# Fitting a nanobody to a DUF167 protein

The DUF167 domain-containing protein of a Candidatus Woesearchaeota archaeon posed a problem of mixed chemistry. Aromatic and aliphatic side chains lay among acids and lysines, so a binder had to cover nonpolar surface while finding partners for polar groups removed from water.

Target sequence: MIKVRAKPNSSENSIHFDSENDIYIVKVKAVPDKNKANDAIIKLLSKHFGKKCKIKSGLTSKDKLIEFIEQ

Starting nanobody: QVQLVESGGGLVQAGGSLRLSCAASGSLSEFNIVGWYRQAPGKQREVVATSTDVNIARYADSVKGRFTISRDNDKNTVDLQMNNLKPEDTADYYCRASRFFLDRAALKYWGQGTQVTVSS

Predicted complex (target, then binder):
Amino acid sequence: MIKVRAKPNSSENSIHFDSENDIYIVKVKAVPDKNKANDAIIKLLSKHFGKKCKIKSGLTSKDKLIEFIEQ
Amino acid sequence: QVQLVESGGGLVQAGGSLRLSCAASGSLSEFNIVGWYRQAPGKQREVVATSTDVNIARYADSVKGRFTISRDNDKNTVDLQMNNLKPEDTADYYCRASRFFLDRAALKYWGQGTQVTVSS
């Protein structure tokens, strides 16, 4: 499980690890509509880690707990 | 309170190997991320390797292919195997563990560090 700070409506899709707080800062171009932003976040994280993932909690929050699905 | 204690540091020649070990006084299975960090003189502390609670490992680009992180929740240890060491790997190495919550501050623990010196 990881913690993510989401930044929708960004100029780029990117992931940065904040080593001070052990969180991933996730910028997505998708608008802040929760379904579109959440889908973009999950897609970007899954590509970055090479594993499927889901939002465990924080579906409507910019702070999210992300759980990895076994594979 | 969990305490993290590093061991295995020392002086090694370039091209050599060291294995660092981090022993936790409590259960490592309660932490979402564990990892190894390092700080060279005059530089900021940087992440070296992390492992999630499902053993997804991530590495800094400078150590990929040379370093391997191993998390053993049964032994409460986090090890860092360091192969093909280079002088730029010289640093204080720190173990770290974090437990996340959505709506409150994370629990974060640091070890006291172990020194690695790689001579040319």
């Amino acid at each position: 499980m990881i913690k993510v700070r989401a930044k929708p409506n960004s100029s780029e899709n990117s992931i940065h690890f904040d080593s001070e707080n052990d969180i991933y800062i996730v910028k997505v171009k998708a608008v802040p509509d929760k379904n579109k932003a959440n889908d973009a976040i999950i897609k970007l994280l899954s590509k970055h880690f090479g594993k499927k993932c889901k939002i465990k909690s924080g579906l409507t929050s910019k702070d999210k707990l992300i759980e990895f699905i076994e594979q | 309170q969990v305490q993290l204690v590093e061991s295995g540091g020392g002086l090694v020649q370039a091209g050599g190997s060291l294995r660092l070990s981090c022993a936790a006084s409590g259960s490592l299975s309660e932490f979402n991320i564990v990892g190894w960090y390092r700080q060279a003189p005059g530089k900021q502390r940087e992440v070296v390797a992390t492992s999630t609670d499902v053993n997804i490992a991530r590495y800094a680009d400078s150590v990929k292919g040379r370093f391997t992180i191993s998390r053993d929740n049964d032994k409460n240890t986090v090890d860092l195997q360091m192969n093909n060491l280079k002088p730029e790997d010289t640093a204080d190495y720190y173990c770290r563990a974090s437990r996340f919550f959505l709506d409150r501050a994370a629990l974060k623990y640091w070890g006291q560090g172990t020194q690695v010196t790689v001579s040319s």

All structures and binding outcomes were computed rather than measured. Numbering ran sequentially along each chain, without an antibody scheme. Each candidate carried substitutions in the best nanobody so far, called the template, and was compared with it.

## 1. Asp53→Leu

Asp53, in CDR2, lay against target Met1 and hydrogen-bonded to its backbone. The candidate was predicted to associate far less readily than the template and was discarded. No reliable arrangement emerged, but leucine's inability to form that bond was a plausible cause.

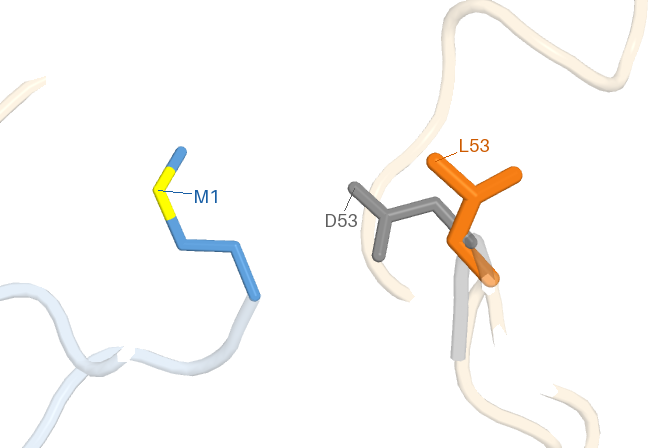
Asp53→Leu beside target Met1, with the old side chain gray, the new one orange and the target blue. Only one of the repeated predictions is pictured each time, with dashes for its possible hydrogen bonds; the text follows the consensus of the predictions, so the two can differ.

## 2. Ser98→Gly, Phe100→Ile and Arg104→Lys

In CDR3, Ser98 hydrogen-bonded to target Asp22, Phe100 covered target Ile2, Lys3 and Asp22, and Arg104 grazed that lysine. On this prediction, the substitutions would make binding weaker, so the template stayed. The complex was too uncertain to interpret, although glycine necessarily removed the bonding hydroxyl.

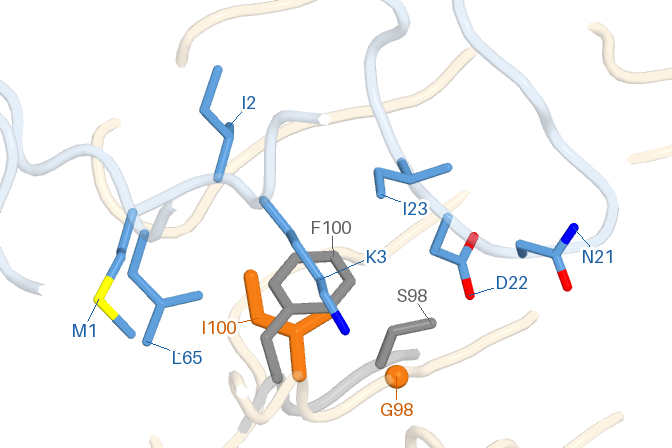
Phe100→Ile and Ser98→Gly near target Ile2, Lys3 and Asp22.

## 3. Arg58→Glu

Arg58, in CDR2, rested against the target's helical His48 and Phe49, hydrogen-bonding to the histidine's backbone and side chain. With Arg58→Glu applied, predicted binding was enhanced, and the candidate became the template. Glu58 hydrogen-bonded to target Tyr24 and His48 while still touching Phe49. A carboxylate probably suited this spot because both polar rings could donate hydrogen bonds.

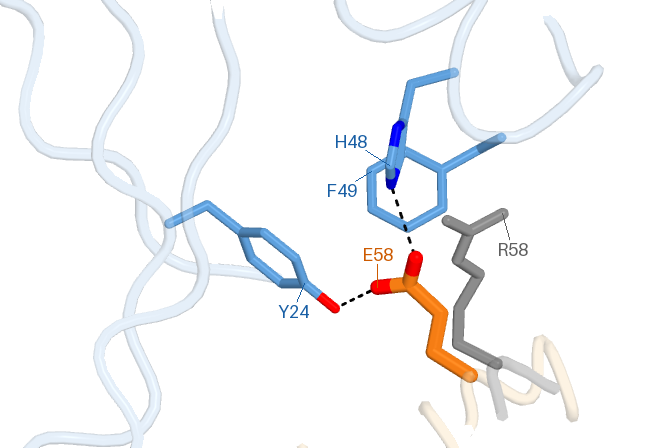
Arg58→Glu with target Tyr24, His48 and Phe49.

## 4. Asp53→Trp

Binder Asp53 still bonded to the backbone of target Met1. This candidate was expected to bind far more weakly than the template and was dropped. It could not be placed reliably. As with leucine, replacing a small polar group with hydrophobic bulk seemed the likely difficulty.

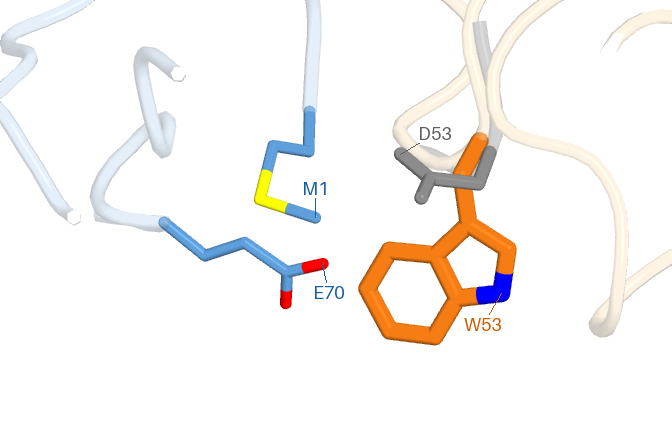
Asp53→Trp near target Met1 and Glu70.

## 5. Phe31→Leu and Thr52→Pro

Phe31, in CDR1, had no persistent partner, while Thr52, in CDR2, brushed target Ile2 and Phe68. The candidate was predicted to associate more readily, and both substitutions were kept. Pro52 formed a backbone-to-backbone hydrogen bond with target Met1, and binder Asp53 replaced Val54 against target Phe68. Proline may have reshaped the loop favorably, but neither substitution was tested alone.

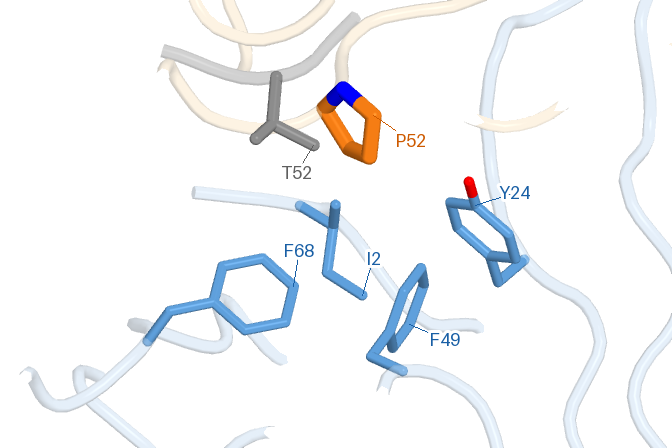
Thr52→Pro among target Ile2, Tyr24, Phe49 and Phe68.

## 6. Asn32→Thr

Asn32, in CDR1, touched target Met1. On this prediction, threonine would make binding weaker, and it was not kept. Thr32 retained that contact, but binder Ile33 shifted from target Ile2 to Phe17. Branching near the backbone may have disturbed this neighbor.

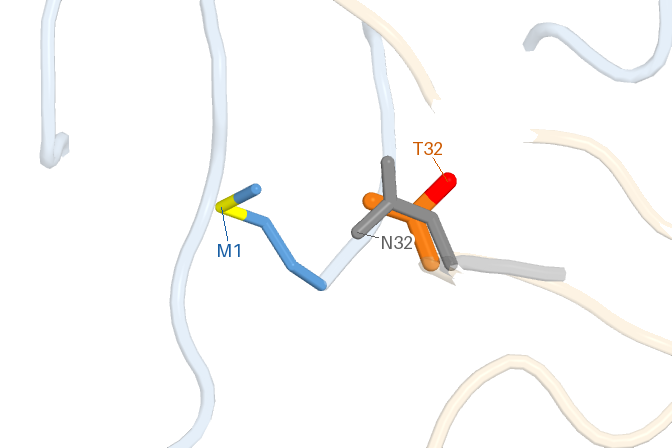
Asn32→Thr beside target Met1.

## 7. Asn32→Asp, Pro52→Asn and Glu58→Ser

Asn32 touched target Met1, Pro52 bonded to its backbone, and Glu58 bonded to target Tyr24 and His48. With these substitutions applied, modelled binding was greatly reduced, and the template stood. No dependable structure resulted. Serine was perhaps too short to bridge the rings, and losing proline may have loosened the loop.

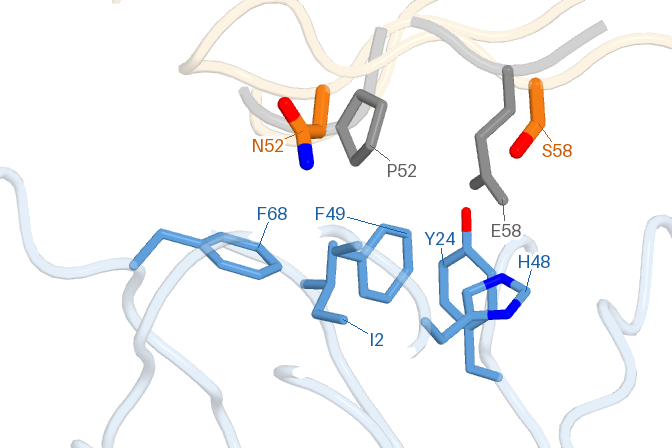
Pro52→Asn and Glu58→Ser near target Ile2, Tyr24 and His48.

## 8. Asp53→Ser, Ser98→Leu and Phe100→Tyr

Asp53 touched target Phe68, Ser98 bonded to target Asp22, and Phe100 covered target Ile2, Lys3, Asp22 and Ile23. The candidate was expected to bind more weakly and was set aside. Tyr100 gained a bond to the backbone of target Asp22, but Leu98 could not bond as serine had, and binder Tyr37 lost target Ser19. Those losses may have outweighed the gains.

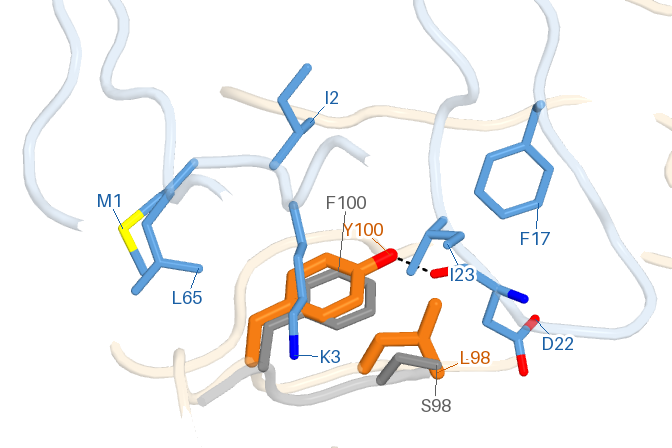
Phe100→Tyr and Ser98→Leu near target Ile2, Lys3 and Asp22.

## 9. Pro52→His and Glu58→Leu

Pro52 bonded to the backbone of target Met1, and Glu58 to target Tyr24 and His48. The candidate was predicted to associate far less readily and was discarded. Both new side chains settled against target Phe17 and Tyr24 without those hydrogen bonds, suggesting that contact with aromatic rings could not replace specific polar pairing.

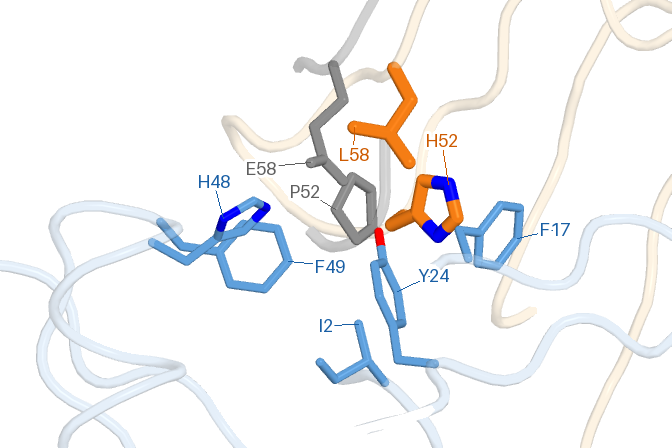
Pro52→His and Glu58→Leu with target Phe17, Tyr24 and His48.

## 10. Asp53→Ile, Asn55→Tyr and Lys108→Asn

In CDR2, Asp53 touched target Phe68 and Asn55 skimmed target Lys51 and Glu70; in CDR3, Lys108 bonded to target Asn21. On this prediction, the substitutions would make binding much weaker, so none was kept. The new contacts were uncertain, but the result echoed earlier hydrophobic replacements of Asp53.

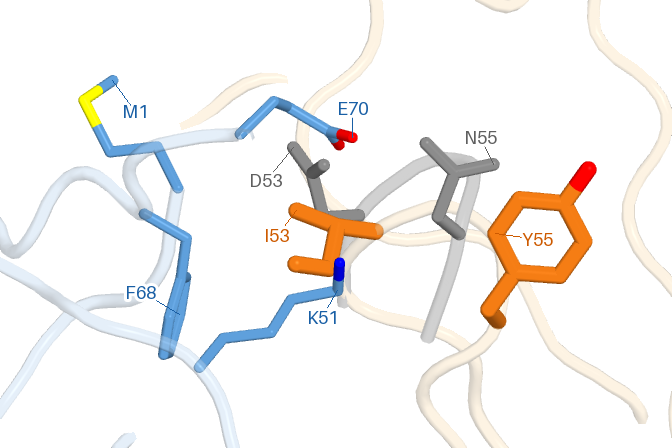
Asp53→Ile and Asn55→Tyr near target Lys51, Phe68 and Glu70.

## 11. Asn32→Asp

Binder Asn32 lay against target Met1. With Asn32→Asp applied, predicted binding was roughly maintained, and the template stayed. The similarly shaped aspartate kept the contact, suggesting that charge mattered little here.

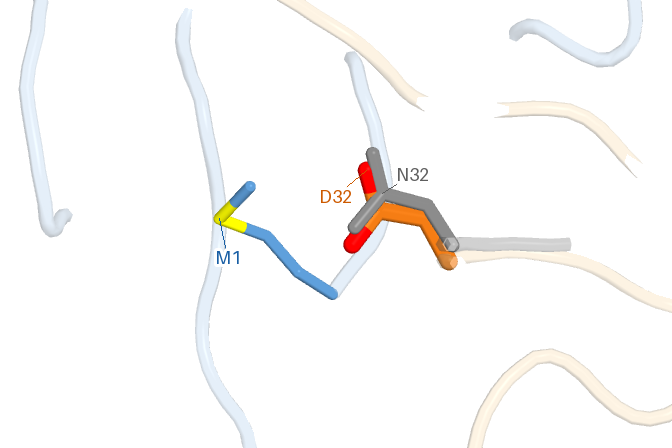
Asn32→Asp beside target Met1.

## 12. Asn32→Asp, Asn55→Ser and Phe100→Val

Asn32 touched target Met1, Asn55 grazed target Lys51 and Glu70, and Phe100 spanned target Ile2, Lys3, Asp22 and Ile23. The candidate was expected to bind more tightly and became the template. Asp32 kept its contact, Ser55 hydrogen-bonded to target Lys51, and Val100 retained target Ile2 and Lys3. Since Asn32→Asp alone had been neutral, the gain probably involved the new bond, the smaller valine, or both.

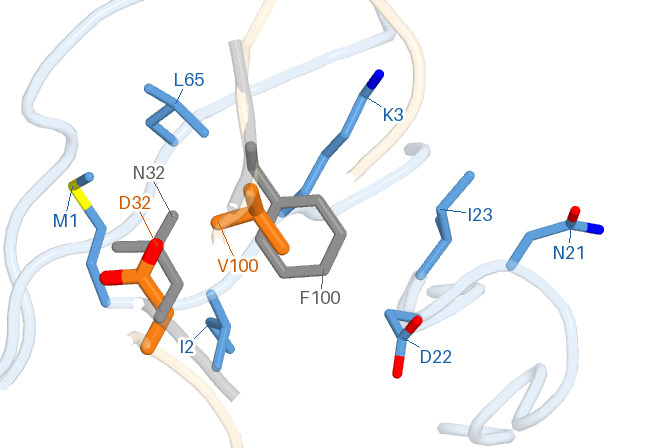
Phe100→Val and Asn32→Asp near target Met1, Ile2 and Lys3.

## 13. Asp32→Asn, Pro52→Thr and Glu58→Arg

Asp32 touched target Met1, Pro52 now only brushed Met1 and nearby target residues, and Glu58 bridged target Tyr24 and His48. The candidate was predicted to associate less readily and was dropped. Arg58 resumed its original contacts without target Tyr24, while target Lys51 lost its salt bridge to binder Asp53 and its bond to Ser55. Either loss could have contributed.

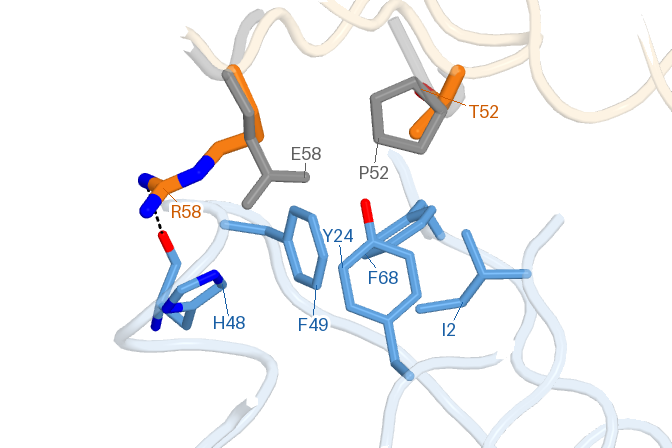
Glu58→Arg and Pro52→Thr near target Tyr24, His48 and Phe68.

## 14. Ile56→Met and Arg96→Ile

Ile56, in CDR2, nestled against target Phe49, Lys51 and Phe68. Arg96, in CDR3, formed a salt bridge with target Asp22 and bonded to the backbones of target Ser19 and Glu20. On this prediction, the pair would make binding weaker, so the template stayed. Met56 kept the same partners while Ile96 had no lasting contact, making arginine's removal the likelier cause.

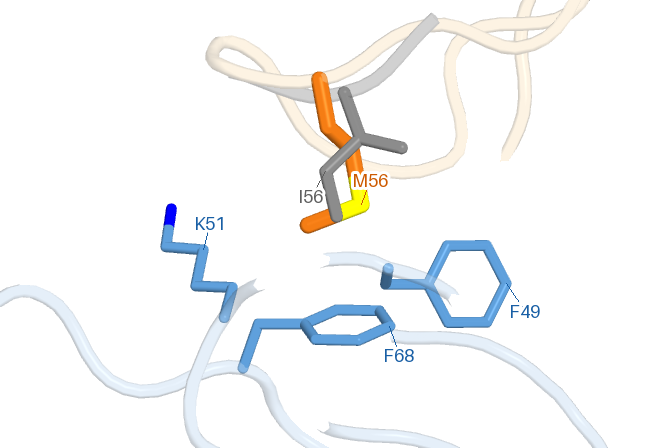
Ile56→Met among target Phe49, Lys51 and Phe68.

## 15. Ala105→Pro and Lys108→Gln

In CDR3, Ala105 had no regular partner, and Lys108 bonded to the backbone of target Glu20. With both substitutions applied, modelled binding was about maintained, and neither was adopted. Pro105 stayed unengaged, while Gln108 kept the backbone bond and added another to target Asp22, without evident benefit.

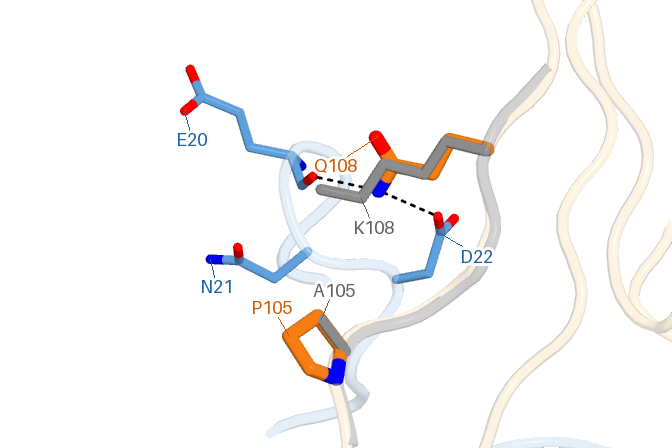
Lys108→Gln and Ala105→Pro with target Glu20, Asn21 and Asp22.

## 16. Ala105→Pro

Binder Ala105 made no sustained contact with the target. This candidate was expected to bind about as tightly as the template, which remained. Proline also found no partner, probably explaining the tolerance.

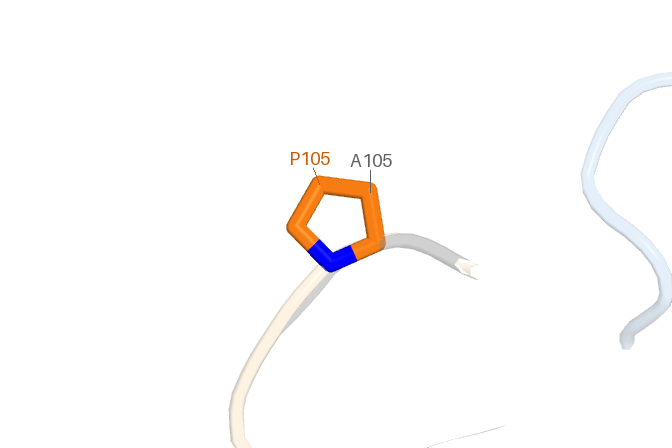
Ala105→Pro, with no target residue close enough to be drawn.

## 17. Lys108→Gln

Binder Lys108 donated a hydrogen bond to the backbone of target Glu20. The candidate was predicted to associate about as readily as the template and was not adopted. Glutamine preserved that bond and reached target Asp22, while binder Tyr37 lost its bond to target Ser19. Positive charge thus seemed dispensable at position 108.

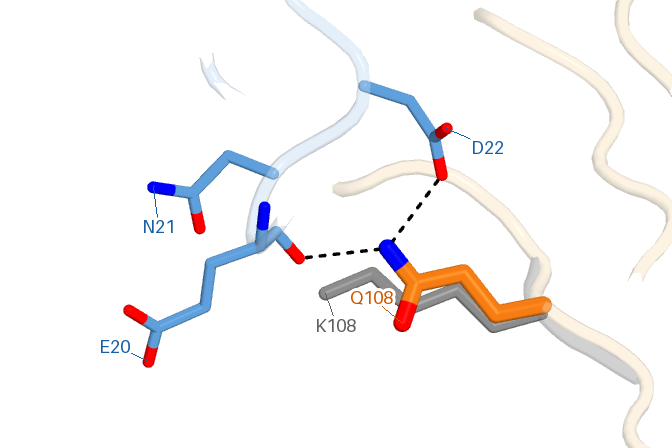
Lys108→Gln beside target Glu20, Asn21 and Asp22.

## 18. Asp32→Gln, Ile33→Val and Thr50→Met

Asp32 touched target Met1, its neighbor Ile33 spanned target Ile2 and Phe17, and Thr50, in CDR2, skimmed target Phe17 and Tyr24. On this prediction, the substitutions would make binding much weaker, and they were rejected. Met50 pressed against both rings, but Val33 lost target Ile2, and binder Tyr37, Val47 and Arg96 lost contacts with target Ser19 or Glu20. The redistributed bulk may have unseated that target loop.

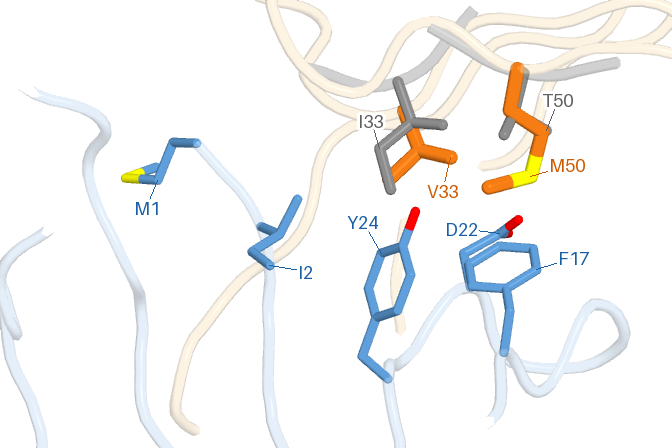
Ile33→Val and Thr50→Met near target Ile2, Phe17 and Tyr24.

## What this target wanted from a binder

Candidate 12 was the best design overall, with a confidently modelled interface and far better predicted binding than the start. It carried Phe31→Leu, Asn32→Asp, Thr52→Pro, Asn55→Ser, Arg58→Glu and Phe100→Val.

Final nanobody: QVQLVESGGGLVQAGGSLRLSCAASGSLSELDIVGWYRQAPGKQREVVATSPDVSIAEYADSVKGRFTISRDNDKNTVDLQMNNLKPEDTADYYCRASRVFLDRAALKYWGQGTQVTVSS

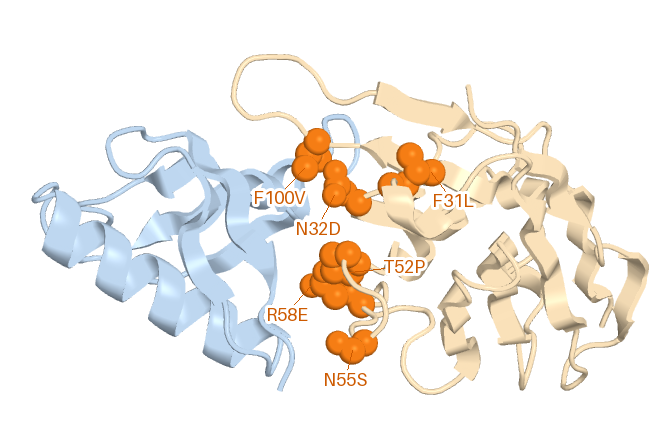
The final complex, with the target pale blue, the binder pale orange and side chains differing from the start as orange spheres.

In CDR2, the predictions most clearly favored glutamate at 58, facing target Tyr24 and His48, and aspartate at 53, which finally paired with target Lys51. Proline at 52 and a small hydroxyl side chain at 55 were favored only in combinations. Nonpolar cover came from binder Ile33, Ile56, Val100 and the never-varied Leu102. The target loop from Ser19 to Asp22 appeared to prefer hydrogen-bond donors, supplied by binder Tyr37, Ser98 and the positively charged Arg96.

The predictions disfavored hydrophobic bulk at binder position 53 and threonine at 32, along with combinations that removed polar groups at 58, 96 or 98, or shortened 33 while enlarging 50. Positions 105 and 108 tolerated the substitutions tried. Overall, they favored moderate nonpolar side chains surrounded by well-matched polar partners.